Sequence edits in a minibinder designed against an archaeal 16S rRNA aminocarboxypropyltransferase

Target sequence (possibly one domain of the enzyme): MELHVRYEGDDDPTKCTARKLARFDLTELHRTDRAAPRGVILNPHADQALSPADAPRAEDRGLVALDCSWESAERAMFTLGGIHRALPFLVAGNPVNFGRPMELTTVEALAAALCIFGQDAYAEEILSKFTWGHTFLELNEEPLRRYAECEDSAEVVAVQGEYLDRE

Starting binder sequence: MSARNKLLRKAARMQIEMSADENLGPRASEMSEADADRAHDTALDRLSRGEELTDADLAQFRPFGFTDAQLRDLHRKVRRMFEN

Co-folded model of the target and the binder:
Amino acid sequence: MELHVRYEGDDDPTKCTARKLARFDLTELHRTDRAAPRGVILNPHADQALSPADAPRAEDRGLVALDCSWESAERAMFTLGGIHRALPFLVAGNPVNFGRPMELTTVEALAAALCIFGQDAYAEEILSKFTWGHTFLELNEEPLRRYAECEDSAEVVAVQGEYLDRE
Amino acid sequence: MSARNKLLRKAARMQIEMSADENLGPRASEMSEADADRAHDTALDRLSRGEELTDADLAQFRPFGFTDAQLRDLHRKVRRMFEN
Repeated sequence: MELHVRYEGDDDPTKCTARKLARFDLTELHRTDRAAPRGVILNPHADQALSPADAPRAEDRGLVALDCSWESAERAMFTLGGIHRALPFLVAGNPVNFGRPMELTTVEALAAALCIFGQDAYAEEILSKFTWGHTFLELNEEPLRRYAECEDSAEVVAVQGEYLDRE
Repeated sequence: MSARNKLLRKAARMQIEMSADENLGPRASEMSEADADRAHDTALDRLSRGEELTDADLAQFRPFGFTDAQLRDLHRKVRRMFEN
């Protein structure tokens, strides 16, 4: 499965997980929408949750994460081809946002999708480039396993509902 | 306990353990697991109900070498997890 990042801007490069992955030849960076493959696009604005049903498209056309502003991700819904999917509820393992819901780095987003596609060894490989990377998988072990056992987006949404319930 | 609260309590325990490792260094593994569990459970029960930690909750961590400033920082980090 090819991993891609639609990379918008030049932020602090020492904090950019996408750039680190590219240095290890684990991802391909794209600075324009046109250059990015029309695969499965991880986009928080998408109406449909990512599920195992998306794995064939990602295998055939690639998995694309967005490393851009919230506003640019919203515009990408209309300008970046492919099928857009939102990650289900997960908790950040990165040191900046540790324990916070949905505050994922780019490498965490890619690893989560790989886990949902049953590609756990590949998720471990990309996270191994970060000293904190294993923490993400340890923290989210149960929800990621449950999402990976789903057949489609509707089942993923039902599972994540248990994690969204504040009581 | 909800699946959300179980997951966030897991995150909170990991944060507390990482903070203890930073504070104690090589000696962090010498903390009694039972003592850590009691301190965690009391504090996490209060936070999961939307309550503030008491001075008594925080005092349970002092034997492990946390200063008052470190305890306030830890409290803020853990509380933030439950506010989303």

All structures and outcomes here are computed predictions, not laboratory measurements.

The first variant combines M14E, R80Y and N84E. Binder Met14 rests against target Phe98 and Leu139, while binder Arg80 lies near target Arg100 and binder Asn84 hydrogen-bonds through its backbone to target Arg166. The predicted effect is strongly negative, with no reliable binding mode, so the starting design remains the current lead. Placing a carboxylate against hydrophobic residues is a plausible cause, though the edits cannot be separated.

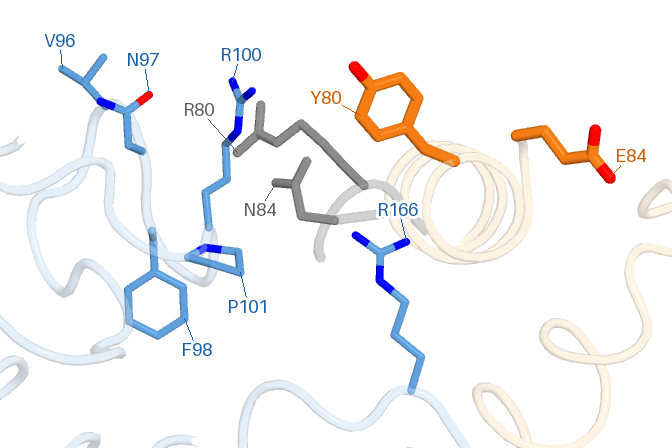
R80Y and N84E on the earlier pose near target Phe98, Arg100 and Arg166, with old side chains gray, new ones orange and target residues blue. Throughout, dashed lines are the polar contacts of just the one model drawn; the discussion ignores those that don't recur across predictions.

The next variant carries M81I and N84Q, replacing a methionine that touches target Phe98 and Gly99 and the terminal asparagine bonded to target Arg166. The predicted effect is positive, and both edits enter the current lead. Binder Ile81 retains the Phe98 contact. Binder Gln84 keeps the backbone bond and also reaches target Arg100 and Pro101, perhaps because it is longer, although either edit could supply the gain.

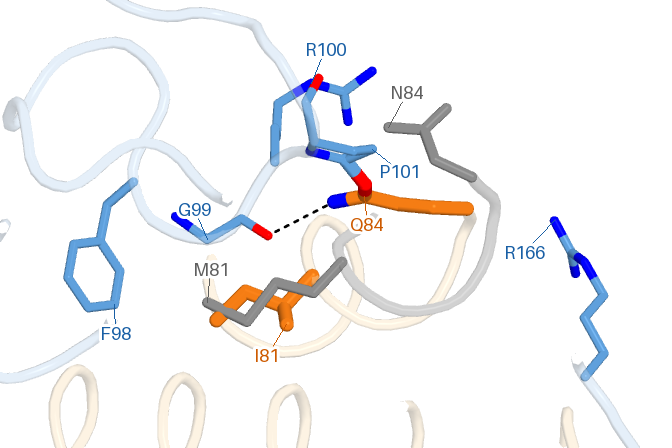
N84Q and M81I beside target Phe98, Gly99, Arg100, Pro101 and Arg166.

S19L and S48R, at serines without lasting target contacts, are tested with Q84D, which replaces the new glutamine beside target Arg100, Pro101 and Arg166. Here the predicted effect is sharply negative. The binder cannot be placed reliably, and the contacts do not reveal which edit is responsible.

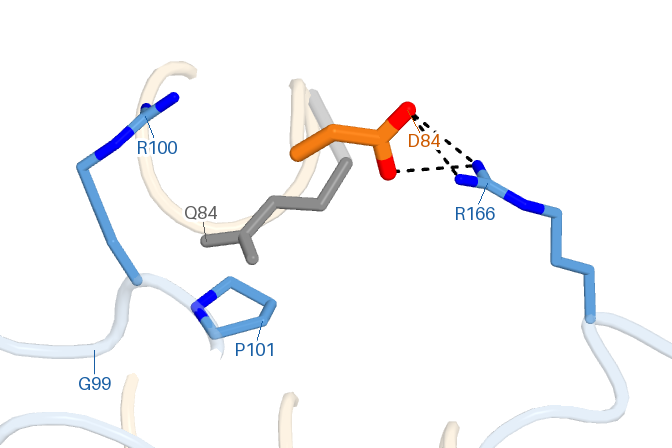
Q84D with target Gly99, Arg100, Pro101 and Arg166.

S2Y, A3K, R4E and L7K alter the binder's N-terminal end. Its Ser2 grazes target Asp165 and Glu167, and its Ala3 meets target Glu162 and Tyr163. Binder Arg4 lies against target Tyr163 and Arg166 and hydrogen-bonds to the Tyr163 backbone, while binder Leu7 contacts target Val91, Leu139 and Tyr163. The predicted effect is heavily negative, leaving no dependable complex. Losing the arginine's bond and putting lysine in a hydrophobic patch may both contribute.

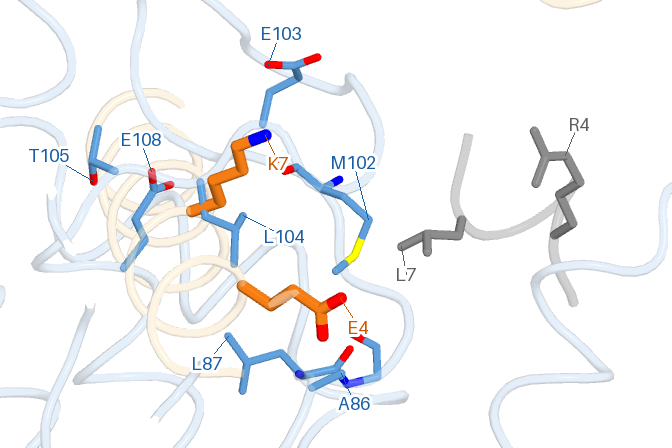
R4E and L7K on the earlier pose, with target residues including Ala86, Leu87, Pro88 and Glu103.

Another variant pairs M18F, at a methionine touching target Phe98, with S48R, outside the interface. Its predicted effect is strongly negative, and its placement is uncertain. S48R has now appeared in two such variants, which casts suspicion on it, though no contact explains why.

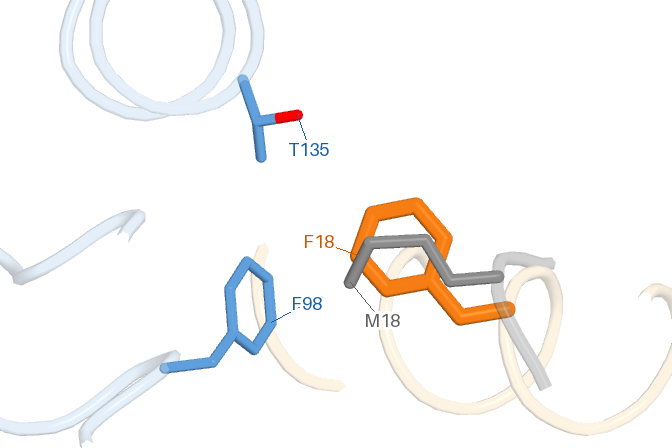
M18F beside target Phe98 and Thr135.

R4F removes the arginine bonded to the backbone of target Tyr163, and A11R replaces an alanine facing target Leu139. Together they have a large negative predicted effect, with no trustworthy pose. Phenylalanine cannot donate a side-chain hydrogen bond, and arginine may be too bulky and polar for the alanine's space.

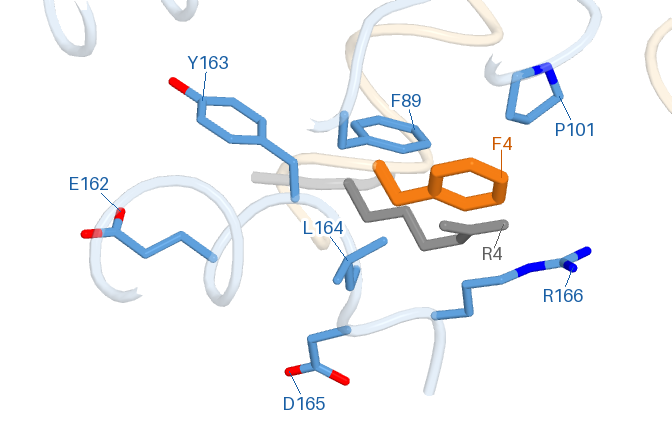
R4F among target residues including Phe89, Tyr163 and Arg166.

M18F, again at the contact with target Phe98, is now combined with S48E, A56E and L58M, all at positions lacking stable target contacts. The predicted effect is negative. Binder Phe18 touches target Phe98 and Thr135, and binder Ile81 picks up target Gly99, so the contacts do not explain the decline. The ring can evidently be accommodated, which adds to the suspicion of S48R in the earlier pairing.

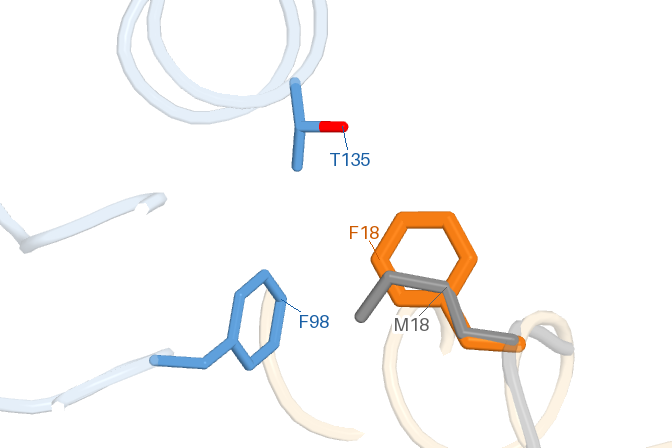
M18F with target Phe98 and Thr135.

A3R, L7V and Q84E change the alanine beside target Glu162 and Tyr163, the leucine against target Val91, Leu139 and Tyr163, and the glutamine by target Arg100, Pro101 and Arg166. This combination has a negative predicted effect. Binder Arg3 forms salt bridges with target Glu142 and Glu162 but approaches the like-charged target Arg146. Binder Glu84 pairs with Arg166 while giving up Arg100 and Pro101, and the shorter binder Val7 loses Leu139. The lost packing may outweigh the new charge pairs, since exposed salt bridges often contribute little.

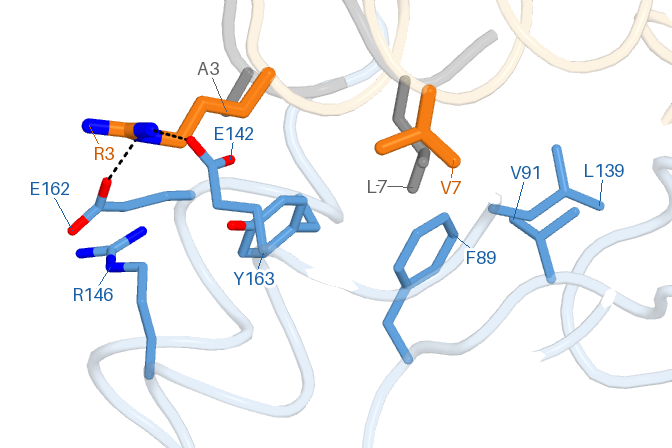
A3R and L7V near target Val91, Leu139, Glu142, Arg146, Glu162 and Tyr163.

R4Q and L7F replace the arginine and leucine that meet target Tyr163, while Q15K and I81F replace residues touching target Phe98. The predicted effect is severely negative, and no clear docking arrangement emerges. The added rings could crowd both patches, and glutamine may not reproduce the arginine's reach.

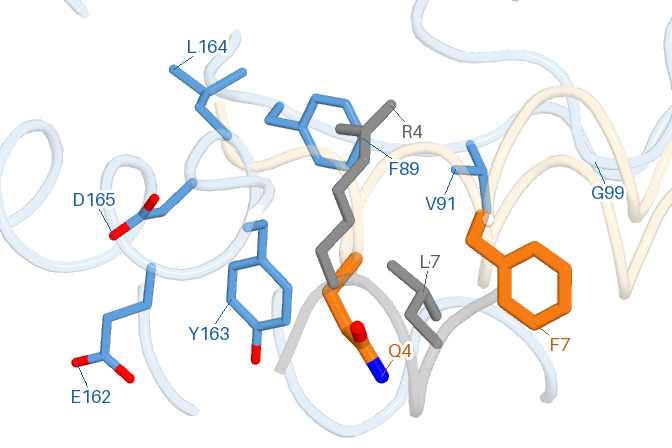
R4Q and L7F on the earlier pose, with target residues including Phe89, Val91 and Tyr163.

M1Q, at a residue with no persistent target contact, accompanies R4E, at the arginine beside target Tyr163 and Arg166. Again the predicted effect is strongly negative, without a reliable pose. R4E is the likelier cause. Although glutamate might seem a better neighbor for Arg166, the arginine's packing and hydrogen bond appear to matter more than the repulsion.

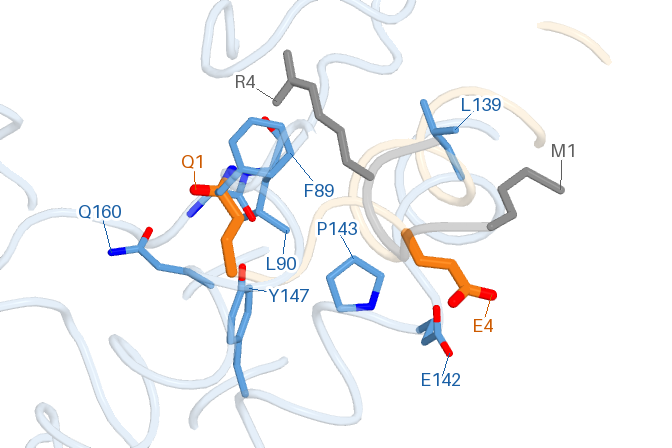
R4E and M1Q on the earlier pose, with target residues including Phe89, Leu139 and Glu142.

R4V, L7V and M14N shorten the arginine bonded to target Tyr163, the leucine on target Val91, Leu139 and Tyr163, and the methionine against target Phe98, Glu138 and Leu139. The variant shows a large negative predicted effect and no settled binding mode. Too little of the first helix may now reach the target, and valine also favors helices less than the residues it replaces.

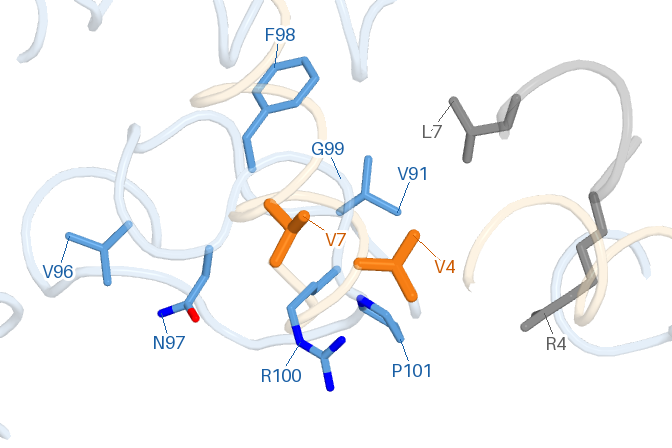
R4V and L7V on the earlier pose, with target residues including Val91, Phe98 and Arg100.

M1F and S2Y, at the interface's fringe, are joined by L7D and R80H. Binder Leu7 occupies the hydrophobic patch around target Val91, and the backbone of binder Arg80 hydrogen-bonds to target Arg100. The predicted effect is strongly negative, and the complex is poorly defined. Burying aspartate in the leucine's place is a likely liability, though it is not tested alone.

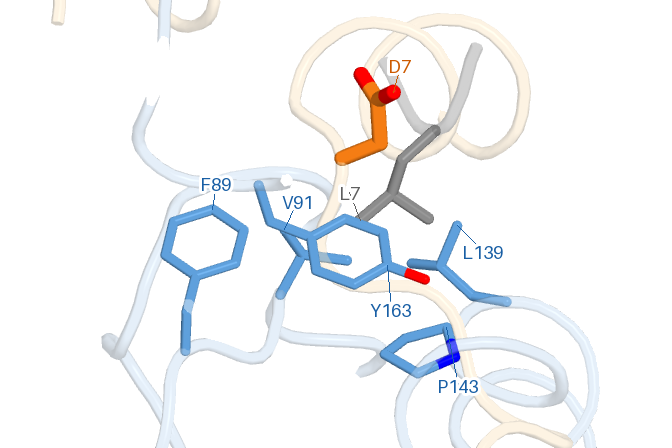
L7D on the earlier pose, with target Phe89, Val91, Leu139, Pro143 and Tyr163.

E17R, S19L and A20V, at positions making no regular target contact, come with Q84D, at the glutamine beside target Arg100, Pro101 and Arg166. The predicted effect is positive, and this variant becomes the current lead. Binder Asp84 forms a salt bridge with Arg166, and its backbone and that of binder Glu83 bond to Arg100. Binder Arg4 also gains target Phe89, and binder Ile81 gains target Gly99. Charge pairing may help, but it did not rescue the variant containing Q84E, and the other edits could act through the fold. Since S19L and Q84D are tolerated here, S48R looks more responsible for their earlier result.

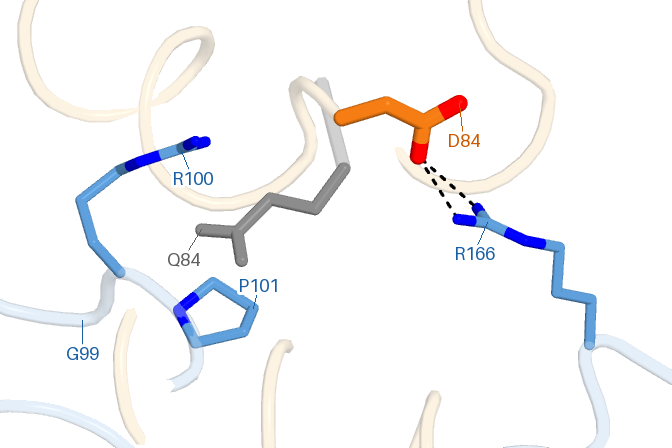
Q84D beside target Gly99, Arg100, Pro101 and Arg166.

M31F, A43I and D55E all change residues that do not consistently touch the target. Their predicted effect is positive, and they are carried into the current lead. The new side chains also stay off the target, so contacts do not explain the gain. Better packing or helix stability within the binder is possible.

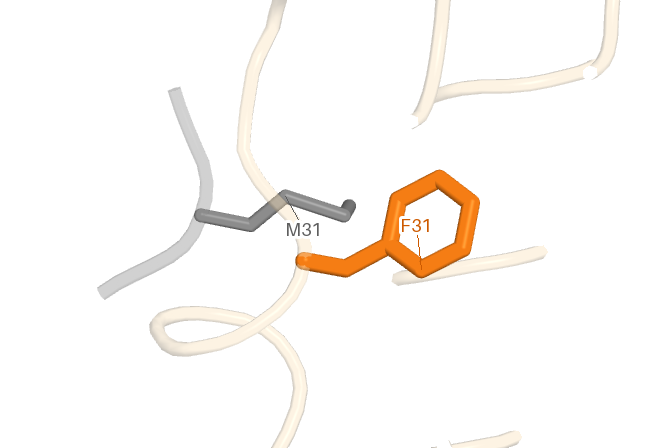
M31F with the old binder laid onto the new pose and no target residue close enough to draw.

R4M, L7A, M14F and E83K follow. Binder Arg4 and Leu7 share target Phe89 and Tyr163, binder Met14 spans target Phe98, Glu138 and Leu139, and binder Glu83 bonds through its backbone to target Arg100. The predicted effect is strongly negative, with no credible placement. Losing the arginine's hydrogen bond and most of the leucine's bulk probably contributes.

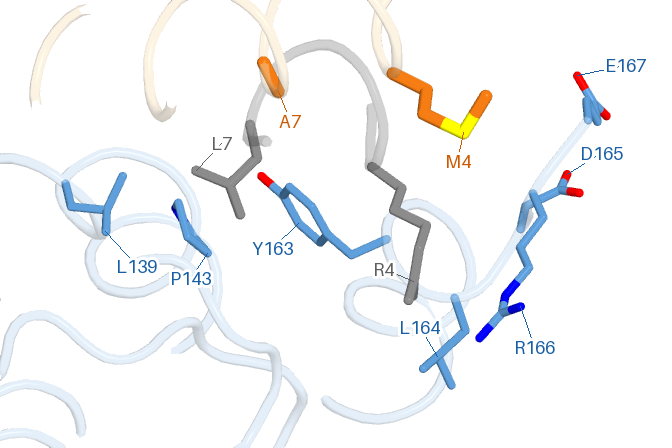
R4M and L7A on the earlier pose, with target residues including Leu139, Tyr163 and Arg166.

The best design overall carries E17R, S19L, A20V, M31F, A43I, D55E, M81I and N84D relative to the start. It is predicted to be far better, with a confidently modelled interface.

Final binder sequence: MSARNKLLRKAARMQIRMLVDENLGPRASEFSEADADRAHDTILDRLSRGEELTEADLAQFRPFGFTDAQLRDLHRKVRRIFED

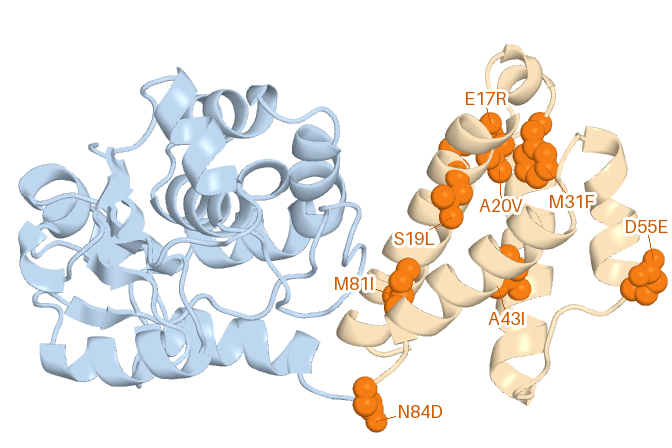
The final complex, with the target pale blue, the binder pale orange and side chains differing from the start as orange spheres.

The predictions favor keeping the binder's first helix against the target's hydrophobic surface. They favor arginine at binder position 4 to bond with the backbone of target Tyr163, leucine at 7 to cover target Phe89, Val91, Leu139 and Tyr163, and methionine at 14 to bridge target Phe98 and Leu139. Every variant altering these positions fares worse, though always alongside other edits. Small alanines at binder positions 3 and 11 complete this face, with binder Lys10 bonding to the backbones of target Glu138 and Leu139, and binder Gln15 and Met18 meeting target Phe98.

At the binder's C-terminal end, the favored design has isoleucine at 81 against target Phe98 and Gly99, and aspartate at 84 paired with target Arg166. It retains Arg80, which in the final model hydrogen-bonds to target Val96, Asn97 and Arg100 and forms a salt bridge with target Glu103. The predictions disfavor charges in the hydrophobic patches, trading packing for salt bridges and, more tentatively, arginine at binder position 48.